Interviewer: The target is a MarR family transcriptional regulator from an unclassified Limnohabitans: MHFGMVVQVAKAHGHVTRHALCEMFGLSQVESSQLIREVIQRHPELFSWDASTGAHRAELTALQKIEASLQLAPKAA

The starting binder is a nanobody, numbered sequentially rather than by an antibody scheme: QVQLVESGGGLVQAGASLRLSCAASGSTVFDNADAMGWYRQAPGKQRELVAAIDNDTDETNYADSVKGRFTISRDRAKNMVYLQMNSLKPEDTAVYYCNFKVRRFDILEDSWGQGTQVTVSS

Structure prediction before any mutation:
């Protein structure tokens, strides 16, 4: 669930922000901050922080492969 | 909308320390900021990033020339951002600016202070 929300935001905006999580999923600011921290902490190699924009950029291809492997059994639809 | 006021600059000798402060006020925005940072501008040069901190993860980014000497931090209760500058060198001489990056409706807005002068003599 948490990882999938981040992938959806990254697809829609090209980056991950608290604002986008609040808008897309109705999360509070605290919930969005915790989600960003949790996902980034668990997968630091999949994100790069852009200090010029204050946003995390996600490597979409890598995120999608990991998400698929976590959700798919072999031969799933 | 956001008002940023820097303080703590001055004239010091090489090797000394200074602590810069940035007070944020207004309709703001400390709680809504994605990131905060310090930039500097020496005469004849473009403004450059010195240090930045992510408001959610506490991730930091430092210019290579200041790594290990400078530390960015913040106090959310007082709406303050700090830059601890140790082992100052003459090359650190510049006007230092506080920056807040605030996102509204997915539009990035930069807020800047008026700057504080840091001069380091040998």
């Amino acid at each position: 669930m948490h990882f999938g929300m981040v992938v959806q935001v990254a697809k829609a905006h090209g980056h991950v922000t608290r604002h986008a999580l609040c808008e897309m999923f109705g999360l509070s600011q605290v919930e969005s901050s915790q989600l960003i921290r949790e996902v980034i902490q668990r997968h630091p190699e999949l994100f790069s922080w852009d200090a010029s924009t204050g946003a995390h950029r996600a490597e979409l291809t890598a995120l999608q492969k990991i998400e698929a492997s976590l959700q798919l059994a072999p031969k799933a639809a | 909308q956001v008002q940023l006021v820097e303080s703590g600059g001055g004239l010091v000798q090489a090797g000394a320390s200074l602590r810069l402060s940035c007070a944020a006020s207004g309709s703001t925005v400390f709680d809504n900021a994605d990131a905060m940072g310090w930039y500097r501008q020496a005469p004849g040069k473009q403004r450059e990033l010195v240090a930045a901190i992510d408001n959610d993860t506490d991730e930091t980014n430092y210019a290579d020339s200041v790594k290990g000497r400078f530390t960015i931090s913040r106090d959310r209760a007082k709406n303050m951002v700090y830059l601890q500058m140790n082992s100052l060198k003459p090359e650190d001489t510049a006007v230092y600016y506080c920056n807040f990056k605030v996102r509204r409706f997915d539009i990035l807005e930069d807020s800047w202070g008026q700057g504080t002068q840091v001069t380091v003599s040998s």

Where does it sit?

Designer: Against a surface of helices, strands and loops. The binder's Asp34 and Asp56 form salt bridges with target Arg18, CDR2 gathers around target Trp49, and CDR3 reaches the target's Thr17, His19, Ser52 and Thr53. All structures and outcomes here are computed, not measured.

Interviewer: Is R104K likely to strengthen binding?

Designer: No, it is predicted to be neutral. This CDR3 arginine has no stable partner, and lysine only grazes target His19. Arg104 stays.

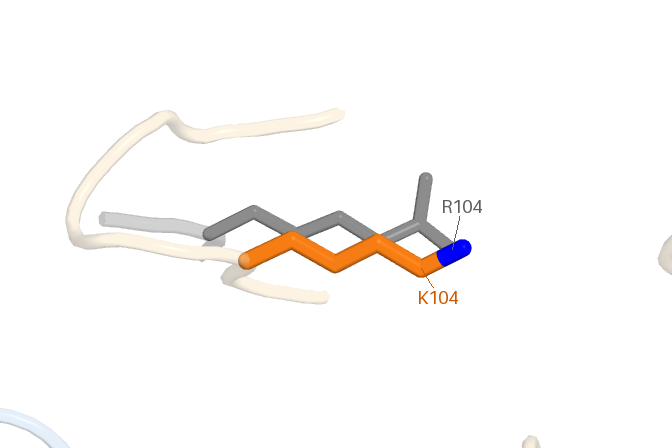
R104K, with the old side chain gray and the new one orange; target residues, otherwise blue, are too distant to appear. Throughout, dashed lines are the polar contacts of just the one model drawn; a bond that most other predictions lack is treated as absent in the text.

Interviewer: After E59W, does the nanobody bind more or less avidly?

Designer: Apparently neither; modelled binding is about the same. In CDR2, Glu59 rests on target Trp49 and hydrogen-bonds to target His56. Tryptophan gives up that bond, lies against both residues and spreads to the target's Ile40, Pro44, Phe47 and Ser48. The broader contact brings no clear benefit, so it is dropped.

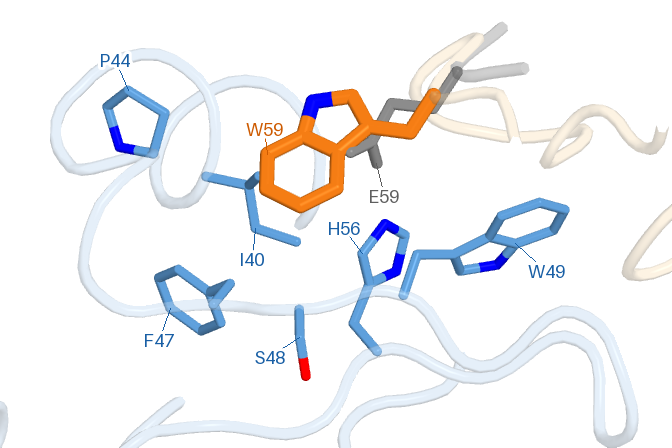
E59W beside target Ile40, Pro44, Phe47, Ser48, Trp49 and His56.

Interviewer: Is E59I something I'd regret ordering?

Designer: No, it improves predicted binding and becomes the working design. Isoleucine also gives up the hydrogen bond but stays on target Trp49, where binder Ala35 joins it. Since tryptophan removes the charge too, the advantage may lie in a compact hydrophobic shape.

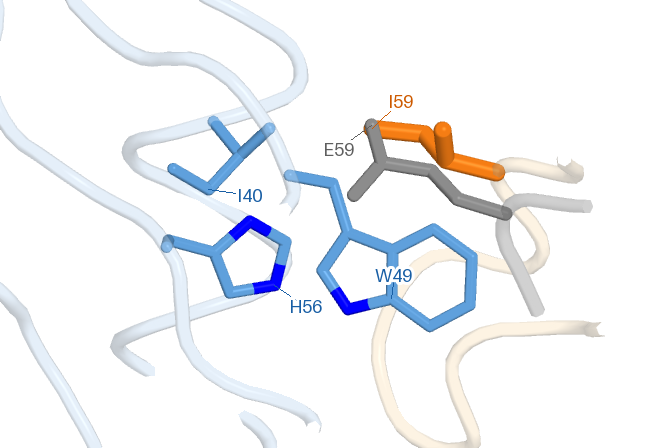
E59I with target Ile40, Trp49 and His56.

Interviewer: True or false: D54S would cost some binding.

Designer: False; it is predicted to gain, and we keep it. In CDR2, Asp54 hydrogen-bonds to target Trp49 and His56. Serine simply rests against Trp49, while binder Thr57 picks up a bond to His56. A small, uncharged residue may let its neighbours settle better.

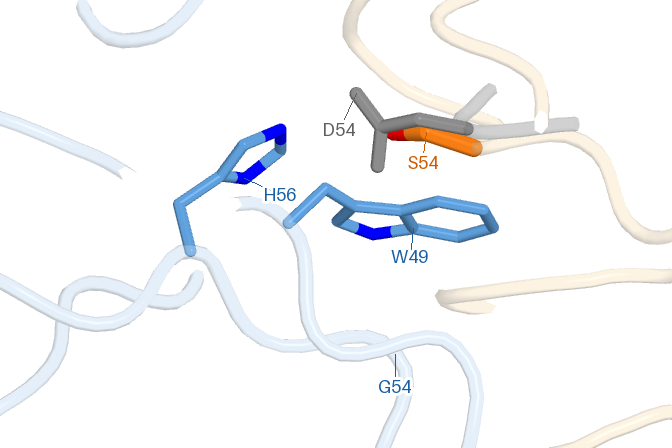
D54S with target Trp49, Gly54 and His56.

Interviewer: Is S54T/N61M likely to strengthen binding?

Designer: No, predicted binding is far weaker, so both are discarded. The binder's Ser54 and Asn61 both touch target Trp49, with Asn61 also reaching target Ala51. The mutant has no reliable modelled placement, so contacts cannot explain the loss, and neither mutation can be blamed alone.

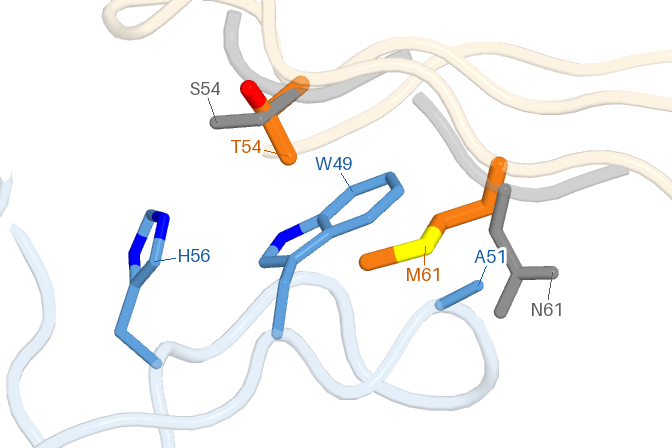
S54T/N61M laid onto the earlier design's pose, with target Trp49, Ala51 and His56.

Interviewer: Does N61D make it bind more or less avidly?

Designer: Neither, by the prediction. Aspartate is shaped like asparagine and keeps the contacts with target Trp49 and Ala51, so the charge seems tolerated. Asn61 remains.

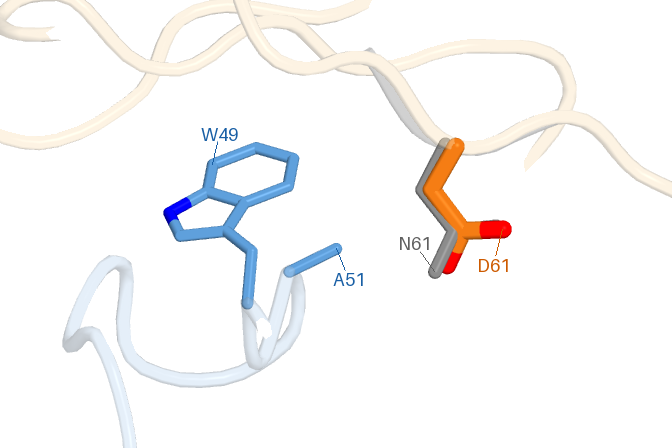
N61D beside target Trp49 and Ala51.

Interviewer: Would I regret ordering R104K on the current working design?

Designer: Not really; expected binding is essentially unchanged. Neither side chain holds a lasting contact with the target here, and arginine stays.

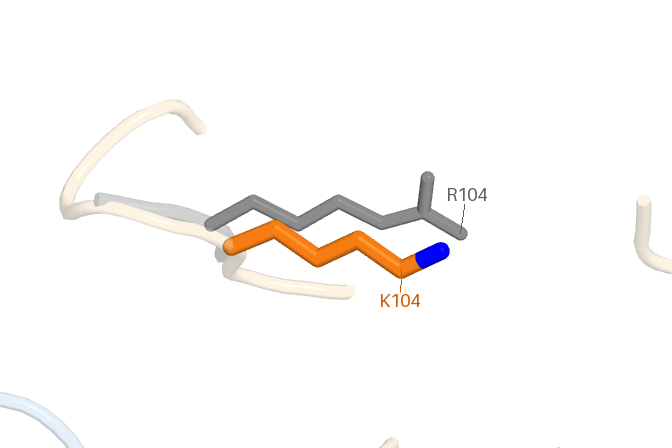
R104K, with no target residue near enough to draw.

Interviewer: True or false: N55M/R103I would cost some binding.

Designer: False; computed binding improves, and both carry forward. In CDR2, Asn55 brushes target Arg18, whereas methionine brushes target Ser33. In CDR3, Arg103 lies against target Thr17 and His19 and hydrogen-bonds to the backbone of Thr53. Isoleucine instead nestles among the target's Thr17, Thr53 and Ala55, whose methyl groups plausibly suit it, while binder Arg104 takes over at His19. The mutations arrive together, so neither gets sole credit.

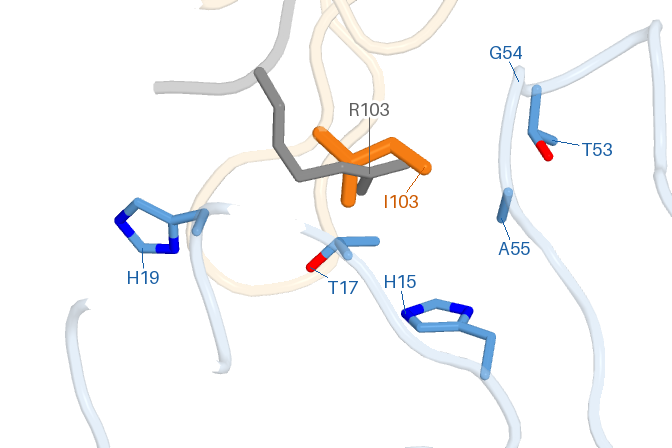
R103I with target His15, Thr17, His19, Thr53, Gly54 and Ala55.

Interviewer: Is D56N likely to strengthen binding?

Designer: No, the prediction is roughly neutral. This CDR2 residue trades its salt bridge with target Arg18 for a hydrogen bond, still engaging target Ser33 and Ile36. The charge therefore seems dispensable, though Asp56 stays.

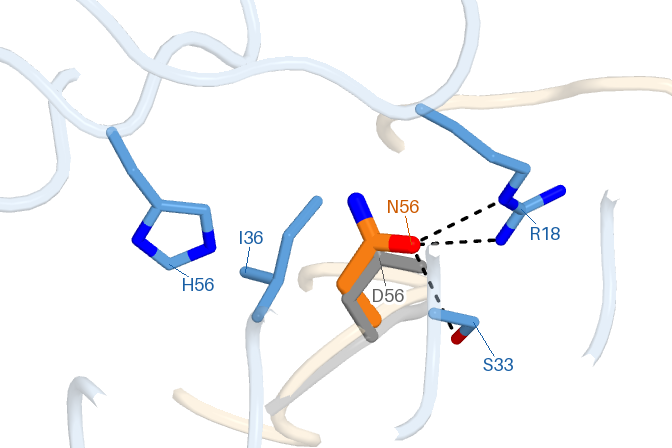
D56N with target Arg18, Ser33, Ile36 and His56.

Interviewer: After N32A, is binding more or less avid?

Designer: It looks unchanged in the model. This CDR1 position hydrogen-bonds to target Arg18 through its backbone, which alanine also does. We keep Asn32.

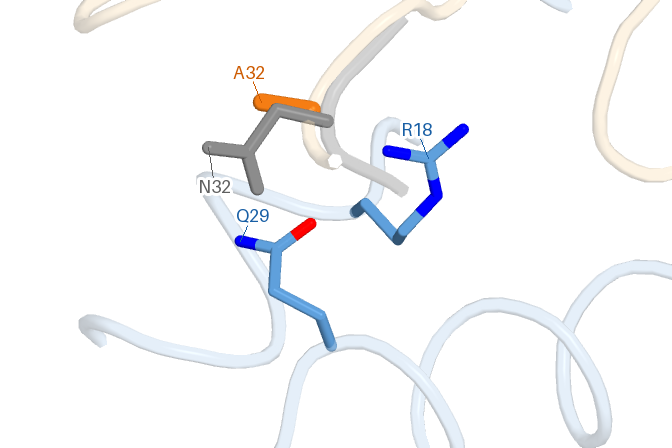
N32A near target Arg18 and Gln29.

Interviewer: Is N32G an order I'd regret?

Designer: Not really; predicted binding holds level. The backbone bond to target Arg18 survives even without a side chain, suggesting that asparagine's contributes little. The working design stands.

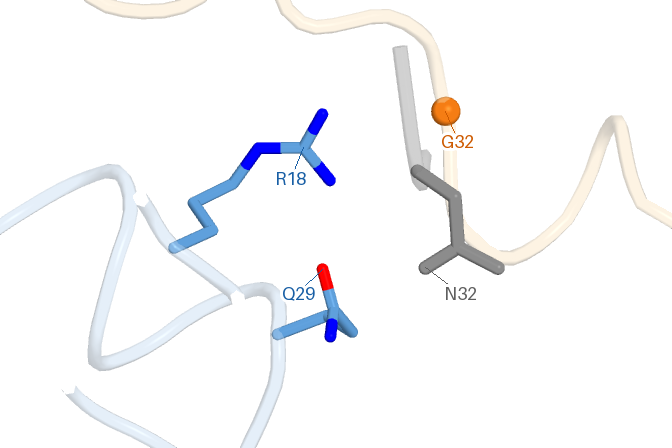
N32G near target Arg18 and Gln29.

Interviewer: True or false: L108F would sacrifice some binding.

Designer: False; modelled binding rises, and phenylalanine is adopted. In CDR3, Leu108 touches target Thr53. The larger ring keeps that contact and reaches target His15, a plausible partner for an aromatic side chain. Other contacts shift too: binder Ser54 gains a hydrogen bond to target His56, while binder Asp106 loses one to His15.

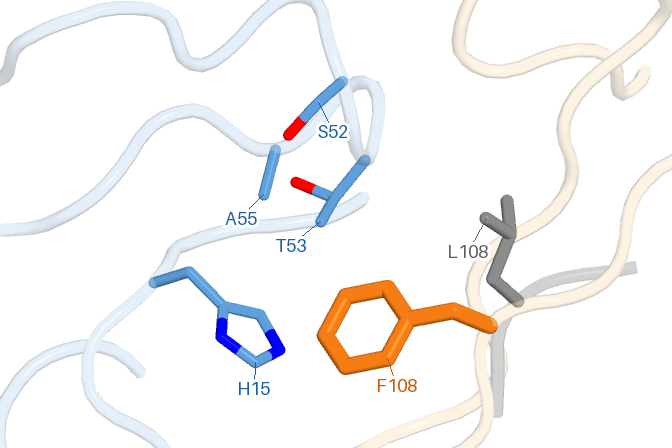
L108F with target His15, Ser52, Thr53 and Ala55.

Interviewer: Is T60N likely to tighten binding?

Designer: No, it computes as neutral. Either residue at this CDR2 position only skims target Trp49, so Thr60 remains.

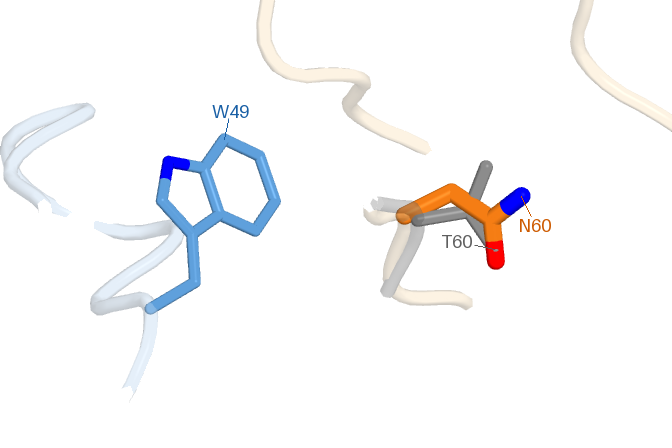
T60N beside target Trp49.

Interviewer: With S54P, does it bind more or less avidly?

Designer: Less avidly, the model suggests. Proline touches target Trp49 and His56 but lacks serine's hydrogen bond to the histidine, and binder Thr57 loses its own as well. The rigid ring may distort this polar arrangement. Serine stays.

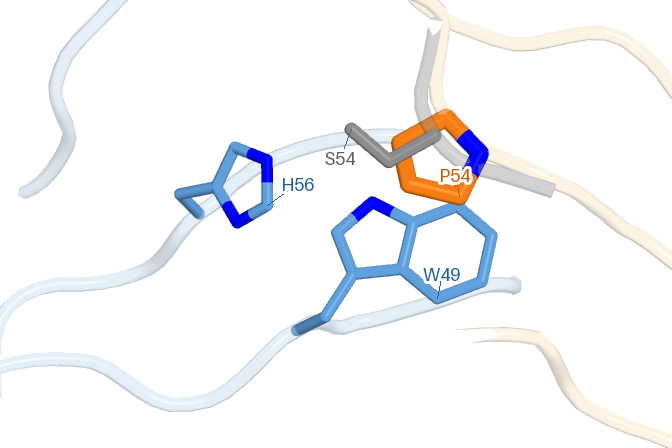
S54P with target Trp49 and His56.

Interviewer: Would I regret ordering A35I?

Designer: Probably; predicted binding gets much worse. In CDR1, Ala35 sits against target Trp49. Isoleucine additionally reaches target Gly54, but binder Lys101 loses its hydrogen bond to the backbone of target Ser52. The extra bulk may wedge the surfaces apart, so we keep alanine.

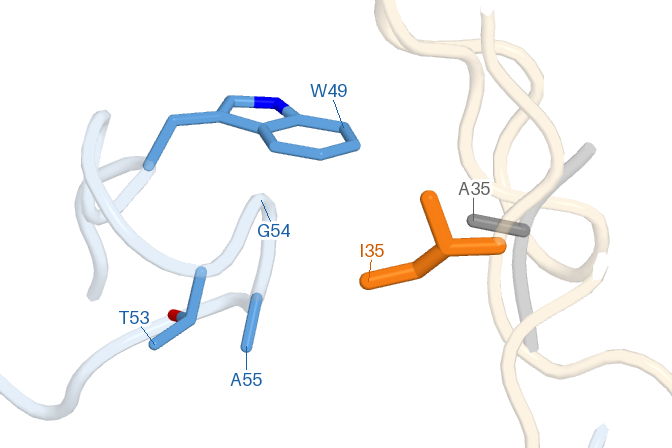
A35I with target Trp49, Thr53, Gly54 and Ala55.

Interviewer: True or false: F105N would cost some binding.

Designer: False; binding is predicted to be retained. In CDR3, Phe105 covers the target's His13, His19, Ala20, Glu23 and Met24. Asparagine keeps only His19, and the backbone hydrogen bond moves there from target His15. The contacts don't explain why losing so much packing costs so little. Phe105 stays.

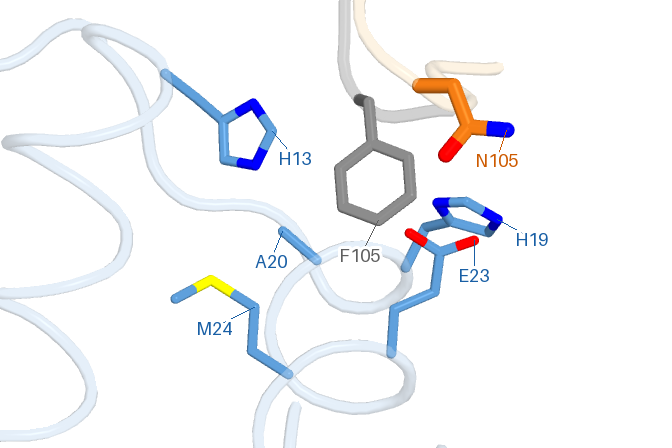
F105N with target His13, His19, Ala20, Glu23 and Met24.

Interviewer: Is D56E likely to strengthen binding?

Designer: No, it is expected to weaken it. Glutamate preserves the salt bridge to target Arg18 and the hydrogen bond to target Ser33, but loses contact with the target's Ile36 and a backbone hydrogen bond with its Arg37. Since asparagine is tolerated, length seems to matter more than charge. Asp56 remains.

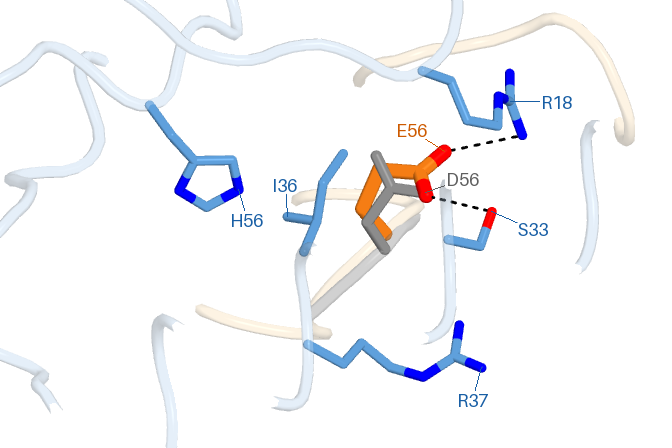
D56E with target Arg18, Ser33, Ile36, Arg37 and His56.

Interviewer: After S54E, does it bind more or less avidly?

Designer: Less avidly, by the prediction, so serine is kept. Glutamate still touches target Trp49 and hydrogen-bonds to target His56, but binder Thr57 loses its hold on that histidine and meets target Arg37 instead. The longer acid may be crowding it out.

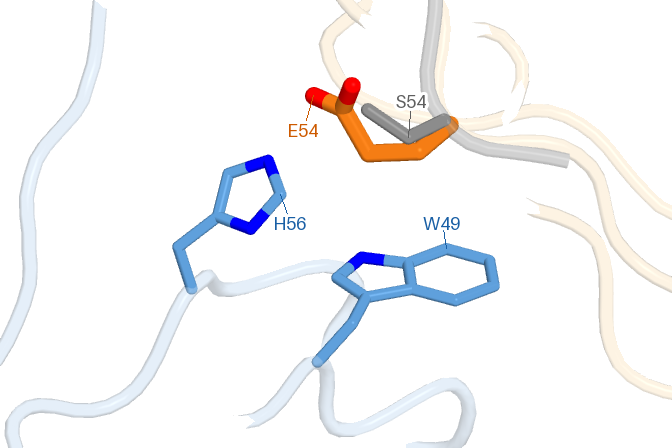
S54E with target Trp49 and His56.

Interviewer: Which design comes out best overall?

Designer: The one carrying D54S/N55M/E59I/R103I/L108F, with a confidently modelled interface and far better predicted binding than the start: QVQLVESGGGLVQAGASLRLSCAASGSTVFDNADAMGWYRQAPGKQRELVAAISMDTDITNYADSVKGRFTISRDRAKNMVYLQMNSLKPEDTAVYYCNFKVIRFDIFEDSWGQGTQVTVSS

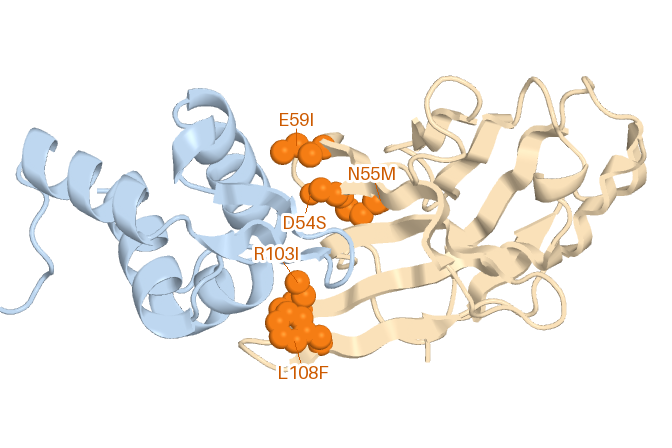
The whole final complex, target pale blue and binder pale orange, with side chains that differ from the start as orange spheres.

Interviewer: What does this target want from a binder?

Designer: The predictions favor compact side chains around target Trp49: alanine at binder position 35, serine at 54 and isoleucine at 59. Serine seems to let binder Thr57 hydrogen-bond to target His56, a bond missing with aspartate, proline or glutamate at 54. Facing target Arg18 and Ser33, binder position 56 does best short and polar, as aspartate or asparagine.

In CDR3, they favor an aromatic ring at 108 against target His15 and Thr53, and possibly a hydrophobic residue at 103, though that appears only alongside Met55. Binder Lys101's bond to target Ser52 looks worth preserving. Binder positions 32, 60, 104 and 105 tolerate the replacements tried, and 61 accepts aspartate.

They argue against bulk at 35, proline or acids at 54, extra length at 56 and the S54T/N61M pair. Touching more of the target does not by itself improve predicted binding.